# Nanobody design against a bacterial DUF3127 domain-containing protein

Target, a bacterial DUF3127 domain-containing protein: MTIQISGKLHAIFEAQQITERFRKREFVLELSDNPDYPQYVMFQLANDRCDHIDGFGIGDIVHLEFNLRGREWNSPQGDTKYFNSLDVWKIEKTGSGNNALSGTDEPPPHNDEFLKDVPF

Starting nanobody (VHH, numbered sequentially rather than by an antibody scheme): QVQLVESGGGLVQPGGRLRLSCAASGFSFDDAIMQWYRQSPGTERELVAAIMPGSGTTDYGDSVKGRFTISRDNAKTTVYLEMNSLKPEDTATYYCSAFVDYEDYWGRGTQVTVSS

Backbone model:
């Protein structure tokens, strides 16, 4: 299942070798459909894809294609925990926060109701 | 290559003590939930103890709570199970397990026999 989203790079972490066959790199995207209530969402890149974020910078506007990955884990007491990850297989820069760009940094409007300051 | 190697099993009398060790390699040990399972012939595997990465928070199944203690040494990438007040129903093959990055890994097991 492939999901797409665009947002601003907020944090990029170092790659981490998990097993001999699996390396991951986490990064955080700022989602600002409503600028007053930004969301900070962690994504990860796997294996060779960890290098696909090389050359990106904090503040860059990017477009992601990713999958949901999830597992349940049952504790010895029988409680269930859910672990989710957002596994990115494609990342593209569509704008840059460090290089002033003519007219491409505006987030798309998503819900006008959060942009209204007056309850009237 | 992920490897989990258990040791310290054996034959012990009821009321006795054993300490199991699990030497781990080939994965990010510091990020893993480390676990001990046991299985007797003809039964399903039972998760008896788990220890969280980071905080080291522990959890135990009701059948062993207060008698077993799980611990981990991240510098040695080793997890332990201290078993006290052993009972005949504790007789099983004990497996070390790691849950890391949404995958389960298993050791080959060590036999514990509590003989009355």
């Amino acid at each position: 299942m492939t999901i797409q989203i665009s947002g601003k790079l907020h944090a990029i972490f170092e790659a981490q070798q998990i097993t001999e066959r699996f390396r991951k790199r986490e990064f955080v995207l700022e989602l600002s459909d409503n600028p007053d209530y930004p969301q900070y969402v962690m994504f990860q890149l796997a294996n060779d894809r960890c290098d696909h974020i090389d050359g990106f910078g904090i503040g860059d506007i990017v477009h992601l294609e990713f999958n949901l990955r999830g597992r349940e884990w049952n504790s010895p007491q029988g409680d269930t925990k859910y672990f989710n990850s957002l596994d990115v297989w494609k990342i593209e820069k569509t704008g840059s926060g460090n290089n002033a760009l003519s007219g491409t940094d505006e987030p798309p409007p998503h819900n006008d109701e959060f942009l209204k300051d007056v309850p009237f | 290559q992920v490897q989990l190697v258990e040791s310290g099993g054996g034959l012990v009398q009821p009321g006795g003590r054993l300490r199991l060790s699990c030497a781990a390699s080939g994965f990010s040990f510091d990020d893993a939930i480390m676990q001990w399972y046991r299985q007797s012939p003809g039964t399903e595997r039972e998760l008896v103890a788990a220890i969280m990465p980071g905080s080291g928070t522990t959890d135990y199944g009701d059948s062993v709570k207060g008698r077993f203690t799980i611990s981990r040494d991240n510098a040695k990438t080793t997890v332990y199970l201290e078993m006290n007040s052993l009972k005949p129903e504790d007789t099983a093959t004990y497996y070390c397990s790691a849950f890391v990055d949404y995958e389960d890994y298993w050791g080959r097991g060590t036999q514990v026999t509590v003989s009355s």

All structures and binding outcomes here are computational predictions, and none has been measured.

1. On this prediction, Asp59Ser would make binding no different. The starting design has no reliable docked position, while in the variant the small CDR2 serine rests against target Pro76. That contact brings no clear advantage, so the starting design remains the current lead.

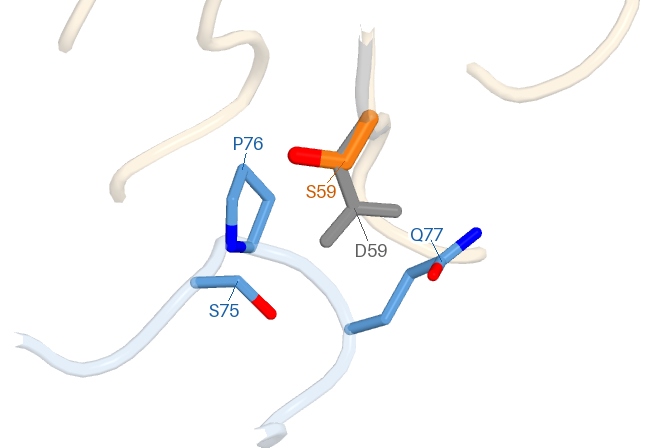
Asp59Ser near target Ser75, Pro76 and Gln77, with the old binder laid onto the new pose, the old side chain gray, the new one orange and target residues blue. Each close-up shows one of several predicted models, with close polar atoms joined by dashes; a bond that most other predictions lack is treated as absent in the text.

2. Against the current lead, the Asp59Ile variant loses on predicted affinity. It puts a branched hydrocarbon in place of the CDR2 acid. Neither design docks convincingly, so contacts cannot explain the loss, and Asp59 stays.

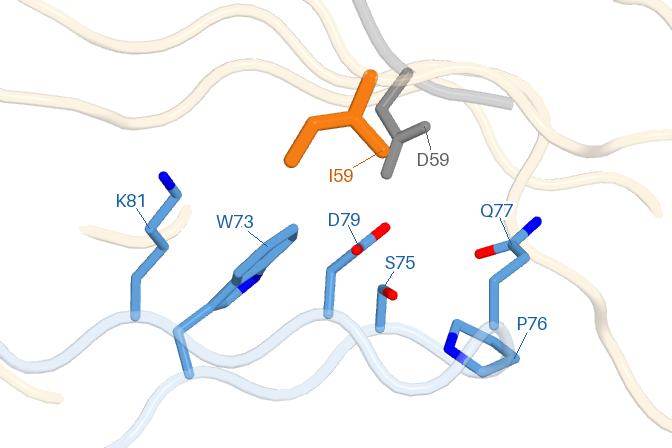
Asp59Ile with target Trp73, Ser75, Pro76 and Gln77.

3. With Phe27Asp, Asp101Leu and Tyr102Gln, the modelled grip on the target loosens. CDR1 trades an aromatic ring for a charge, while CDR3 gives up an acid and a ring. The binding mode remains unresolved, no single mutation can be blamed, and all are dropped.

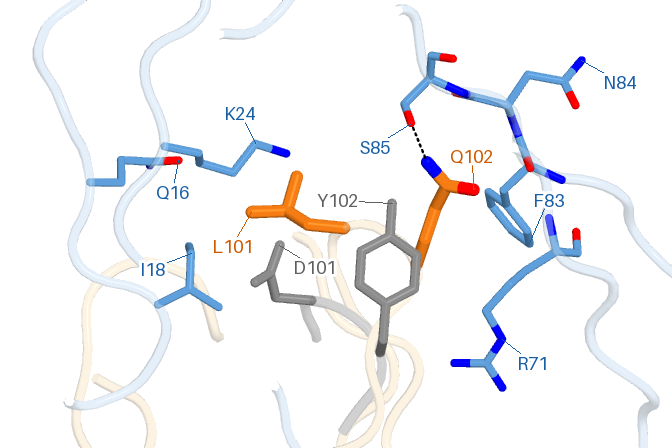
Tyr102Gln and Asp101Leu with target Ile18, Lys24, Arg71 and Phe83.

4. Gly26Glu, Asp59Gly and Asp104Asn together likely lose on binding against the current lead. They add an acid to CDR1 and remove acids from CDR2 and CDR3. With no dependable complex before or after, the cause is unclear, and the set is discarded.

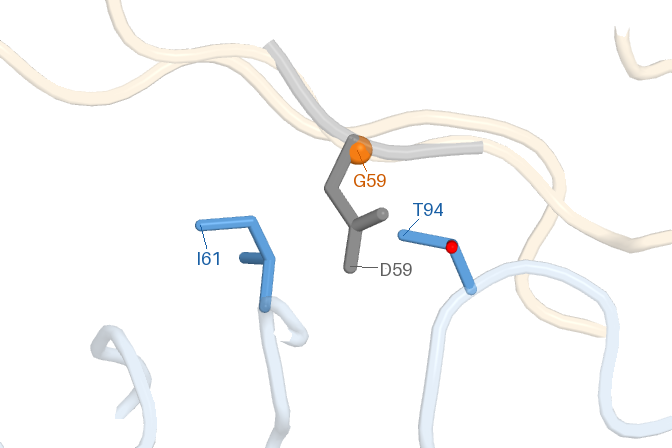
Asp59Gly near target Ile61 and Thr94, with the old binder laid onto the new pose.

5. Gln35Ser is predicted to make binding weaker. Serine keeps this CDR1 position polar but has much less reach for hydrogen bonding. The docking is too uncertain to show whether that matters, and Gln35 stays.

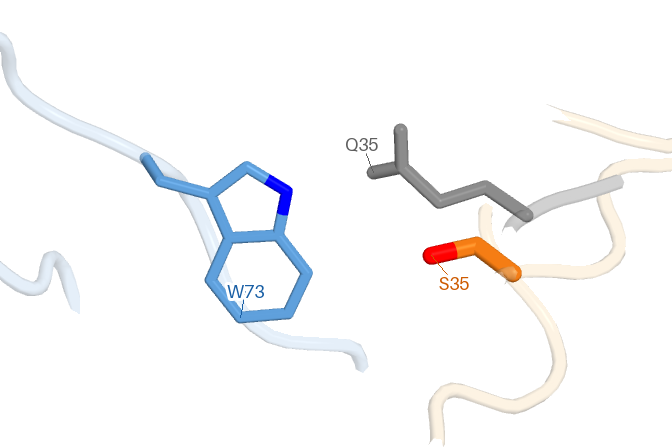
Gln35Ser beside target Trp73.

6. The Glu103Ile variant loses to the current lead on computed affinity. A flexible CDR3 acid becomes a hydrophobic side chain that cannot form salt bridges. Neither model settles on the target well enough to identify a lost partner, and Glu103 is retained.

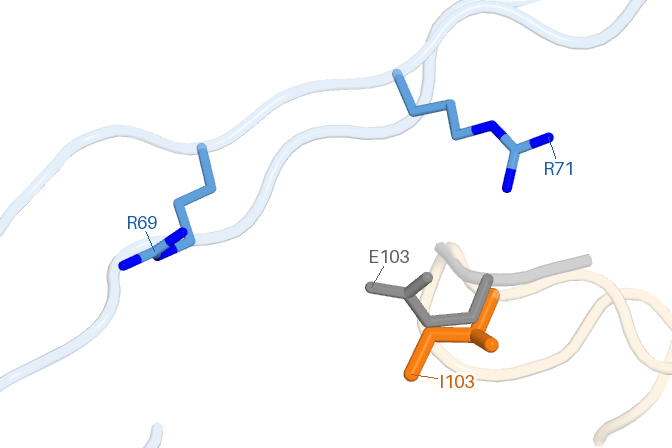
Glu103Ile near target Arg69 and Arg71.

7. The predicted grip of the Ile33Glu variant loosens. The mutation puts a charge at a hydrophobic CDR1 position, but there are still no trustworthy contacts to interpret. The starting design remains the current lead.

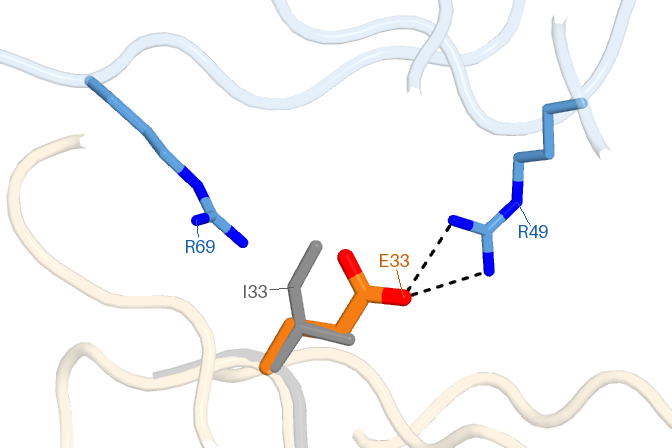
Ile33Glu near target Arg49 and Arg69, with the old binder laid onto the new pose.

8. Against the current lead, Asp101Glu likely wins on binding. The nanobody now docks in a defined position, with Glu101 in CDR3 lying against target Ile18, Phe22 and Lys24 and forming salt bridges with target Lys24 and Arg69. The charge is unchanged, so the gain plausibly comes from the extra methylene, which extends the acid's reach and adds packing surface. This variant becomes the current lead.

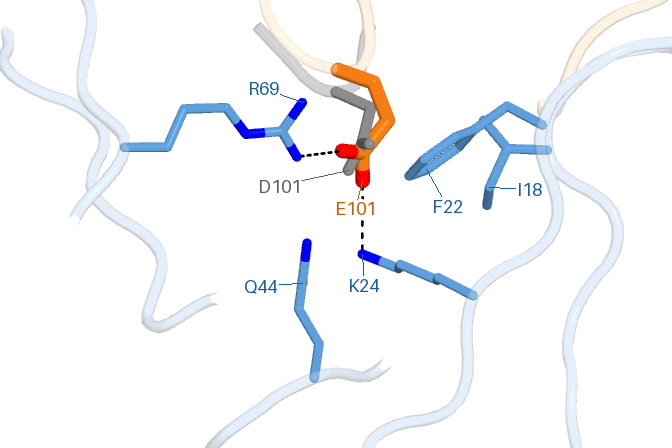
Asp101Glu with target Ile18, Phe22, Lys24 and Arg69.

9. On this prediction, Ile33His would make binding much weaker. In the current lead, binder Ile33 sits against the rings of target Trp73 and Phe83, whereas the histidine variant has no reliable placement. That aromatic patch probably prefers a nonpolar partner, which would also fit the earlier result with glutamate. Ile33 stays.

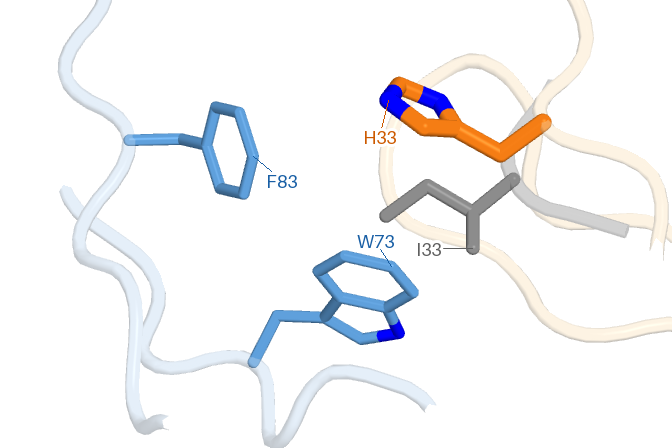
Ile33His beside target Trp73 and Phe83.

10. The Tyr102Leu variant wins on predicted affinity by a wide margin. Tyr102 in CDR3 contacts target Arg69, Arg71, Phe83 and Ser85, with a hydrogen bond to Ser85 and another from its backbone to Arg71. Leucine gives up Ser85, keeps the rest and gains contact with target Gly70. Elsewhere, binder Ser28 loses its hydrogen bond to target Gln16, and binder Gln35 its packing against target Trp73. A snugger fit of the smaller side chain against the target strand may outweigh these losses. The variant becomes the current lead.

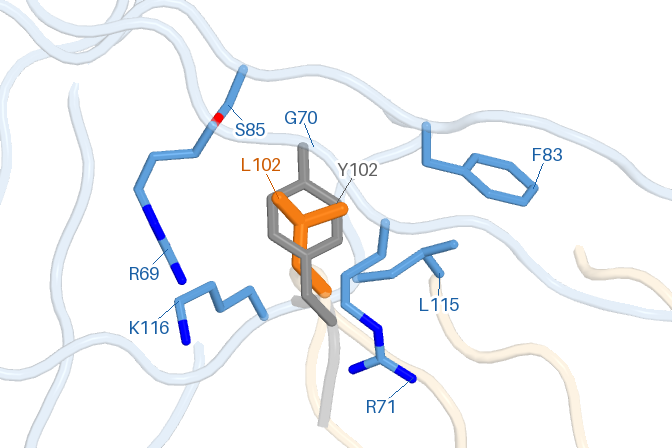
Tyr102Leu with target Arg69, Gly70, Arg71, Phe83 and Ser85.

11. With Asp59Ser, now on the current lead, the modelled grip neither tightens nor loosens. Asp59 hydrogen-bonds to target Ser75 and the backbone of Gln77, and lies against Pro76 and Gln77. Serine keeps only the Pro76 contact. Binder Tyr60 and Asp62 also lose hydrogen bonds to target Gln77, while binder Ser28 regains its bond to target Gln16. The polar network at this target loop seems to add little net benefit, perhaps because water can replace it. The mutation is not kept.

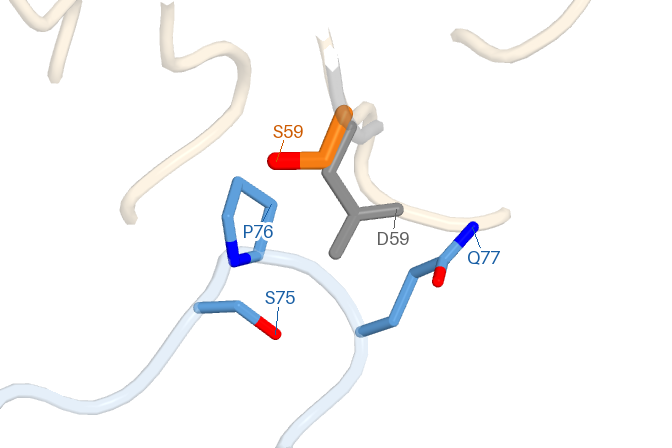
Asp59Ser with target Ser75, Pro76 and Gln77.

12. Phe27Leu likely ties with the current lead on binding. Both side chains at this CDR1 position only graze target Ile18 and Thr19, so the ring appears to offer the interface little that leucine cannot. Phe27 stays.

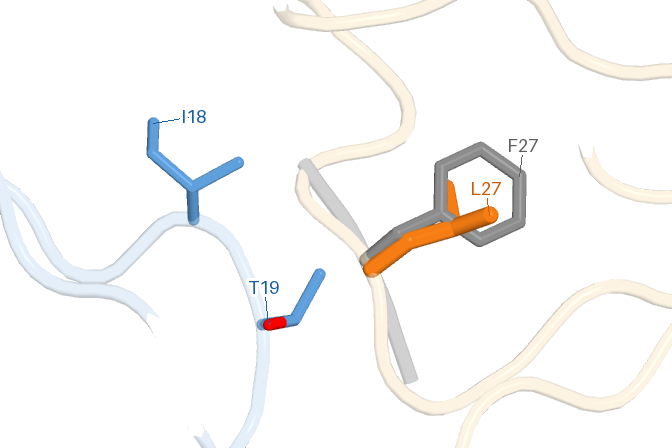
Phe27Leu near target Ile18 and Thr19.

13. Gly56Asp, Asp59Ser and Val100Leu together are predicted to make binding stronger. Position 56 in CDR2 has no lasting target contact either way. Ser59 again keeps only target Pro76, and binder Tyr60 and Asp62 again let go of target Gln77. In CDR3, Leu100 reaches target Ile18, which valine did not steadily touch, while binder Glu101 loses its contact there. Since Asp59Ser alone ties, the new hydrophobic contact is a plausible source of the gain, but no variant isolates it. All three mutations enter the current lead.

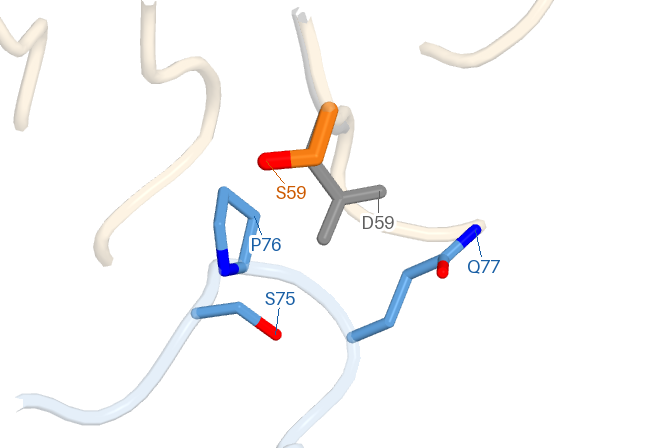
Asp59Ser, one of this variant's mutations, with target Ser75, Pro76 and Gln77.

14. The variant with Gly26Ser, Ile33Thr and Leu102Ile loses heavily on computed affinity. Ser26 settles against target Glu20, which glycine only brushed. Thr33 loses target Phe83 and scarcely reaches Trp73. Ile102 keeps target Arg69, Arg71 and Phe83 and its backbone hydrogen bond, but exchanges Gly70 for the target's terminal Phe120. Poorer packing at either 33 or 102 could account for the result, and their shares cannot be separated. None of the mutations is kept.

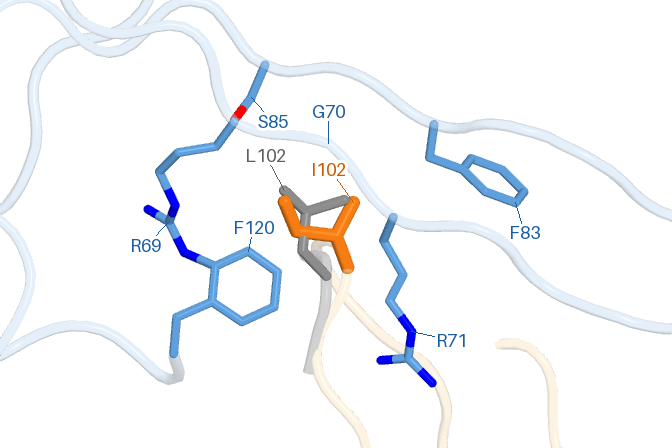
Leu102Ile with target Arg69, Gly70, Arg71, Phe83 and Phe120.

15. With Gly26Gln, Asp104Thr and Tyr105Asn, the predicted grip loosens. Gln26 contacts target Glu20, but Thr104 lacks the salt bridge that Asp104 makes with target Arg71. Asn105 trades tyrosine's glancing touch on target Thr19 for contact with target Phe120, which binder Val2 and Glu103 now meet as well. The missing charge pair is a reasonable suspect, although it is not tested alone. The current lead is unchanged.

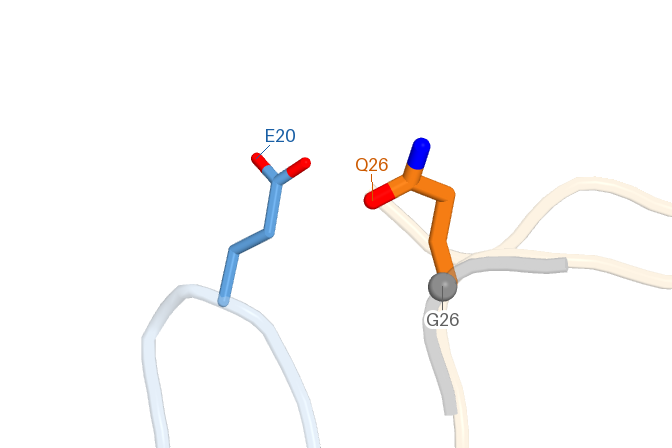
Gly26Gln beside target Glu20.

16. Gln35Tyr, Phe99Tyr and Glu101Val together likely lose badly on binding. In the current lead, Gln35 hydrogen-bonds to target Trp73, Phe99 lies against target Arg71, Trp73 and Phe83, and Glu101 pairs with target Lys24. The variant no longer docks convincingly. Added bulk at 35, a hydroxyl in the aromatic cluster or the lost charge could each be responsible, and all are dropped.

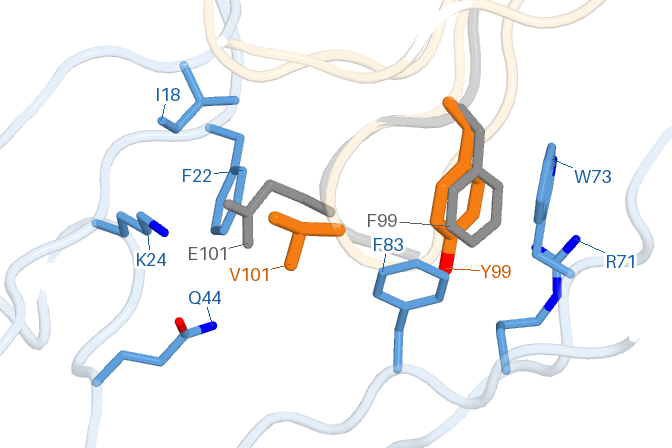
Glu101Val and Phe99Tyr with target Phe22, Lys24, Arg71, Trp73 and Phe83, the variant laid onto the earlier design's pose.

17. On this prediction, Glu101Tyr would make binding weaker. Tyrosine keeps the packing against target Phe22 and Lys24 and adds Ile18, but it cannot form the salt bridge to Lys24. The extra surface apparently does not make up for the charge, so Glu101 stays.

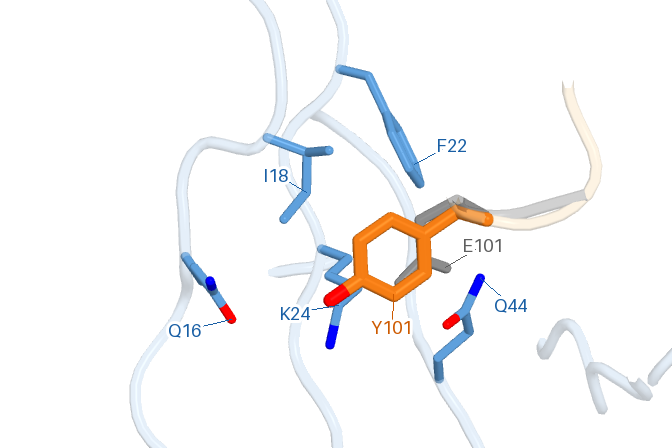
Glu101Tyr with target Ile18, Phe22 and Lys24.

18. Against the current lead, the Leu102Tyr reversion loses by a wide margin on predicted affinity. Tyrosine hydrogen-bonds to target Ser85 and the backbone of Asn84, and keeps the Arg69, Arg71 and Phe83 contacts, but it loses Gly70. This mirrors variant 10 and suggests that fit matters more here than added hydrogen bonds. Leu102 stays.

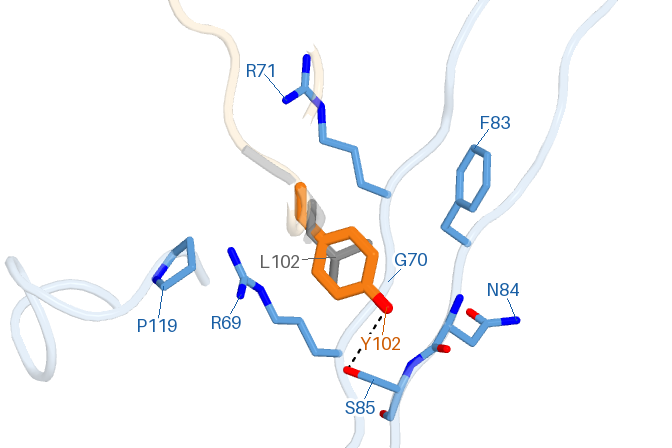
Leu102Tyr with target Arg69, Gly70, Arg71, Phe83, Asn84 and Ser85.

19. The modelled grip of the Glu101Ile variant loosens sharply. Isoleucine leaves target Phe22 and Lys24 for Phe120, and the nanobody shifts on the target. Binder Leu100 loses target Ile18 and takes over the backbone hydrogen bond to Arg71 from binder Leu102, which moves from target Gly70 to Phe22. Glutamate may therefore help hold CDR3 in register. Tyrosine also lacks the charge yet costs less, perhaps because it still packs against target Phe22 and Lys24. Glu101 is retained.

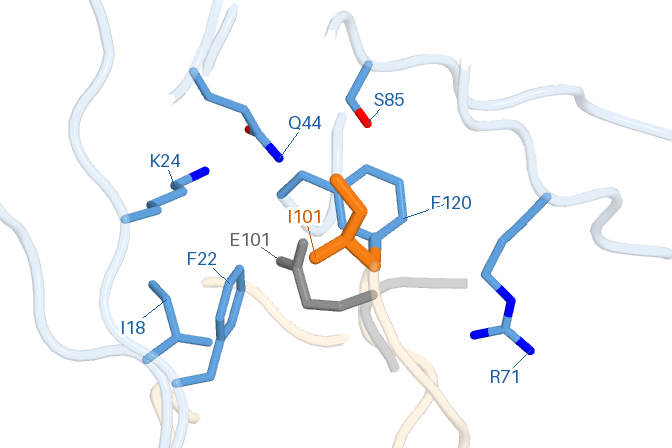
Glu101Ile with target Ile18, Phe22, Lys24, Arg71 and Phe120.

The best design overall is variant 13, which carries Gly56Asp, Asp59Ser, Val100Leu, Asp101Glu and Tyr102Leu. It has a confidently modelled interface and is predicted to bind far more strongly than the starting nanobody.

Final sequence: QVQLVESGGGLVQPGGRLRLSCAASGFSFDDAIMQWYRQSPGTERELVAAIMPGSDTTSYGDSVKGRFTISRDNAKTTVYLEMNSLKPEDTATYYCSAFLELEDYWGRGTQVTVSS

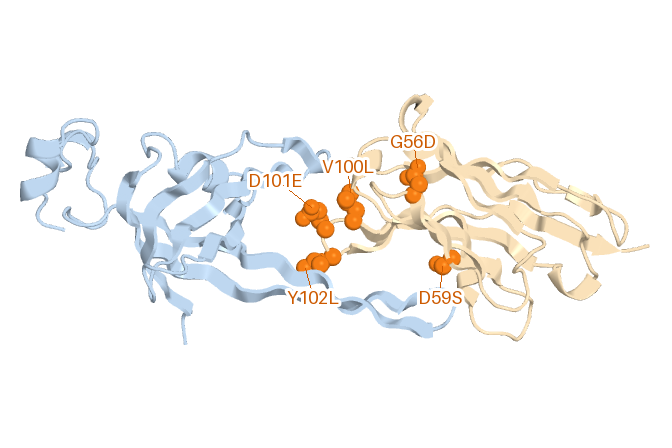
The whole final complex, with the target pale blue, the binder pale orange and side chains that differ from the start as orange spheres.

The predictions favor a CDR3 that combines close hydrophobic packing with acids facing the target's basic residues. The clearest preferences are leucine at binder position 102, fitted against target Arg69, Gly70, Arg71 and Phe83, and glutamate at 101, long enough to pack against target Phe22 while pairing with Lys24. Binder Glu103 and Asp104 add salt bridges to target Arg69 and Arg71 respectively, and binder Leu100 covers target Ile18, though the separate value of positions 100 and 104 is untested.

Target Trp73 and Phe83 appear to want nonpolar partners, supplied by binder Ile33 and Phe99, with binder Gln35 hydrogen-bonding to Trp73 and Ala50 and Met52 packing against it. At the edges, binder Ser28 pairs with the backbone of target Ile18, and binder Leu47 and Ser59 rest against target Pro76. There is some latitude at binder positions 27 (phenylalanine or leucine) and 59 (aspartate or serine).

The predictions disfavor tyrosine at 102, a shorter or uncharged side chain at 101, and polar or charged residues at 33. More tentatively, they also disfavor shortening Gln35, isoleucine at 59, and removing the acids at 103 and 104. Extra hydrogen bonds are a poor guide here, and every variant that picks up contact with target Phe120 is predicted to bind more weakly.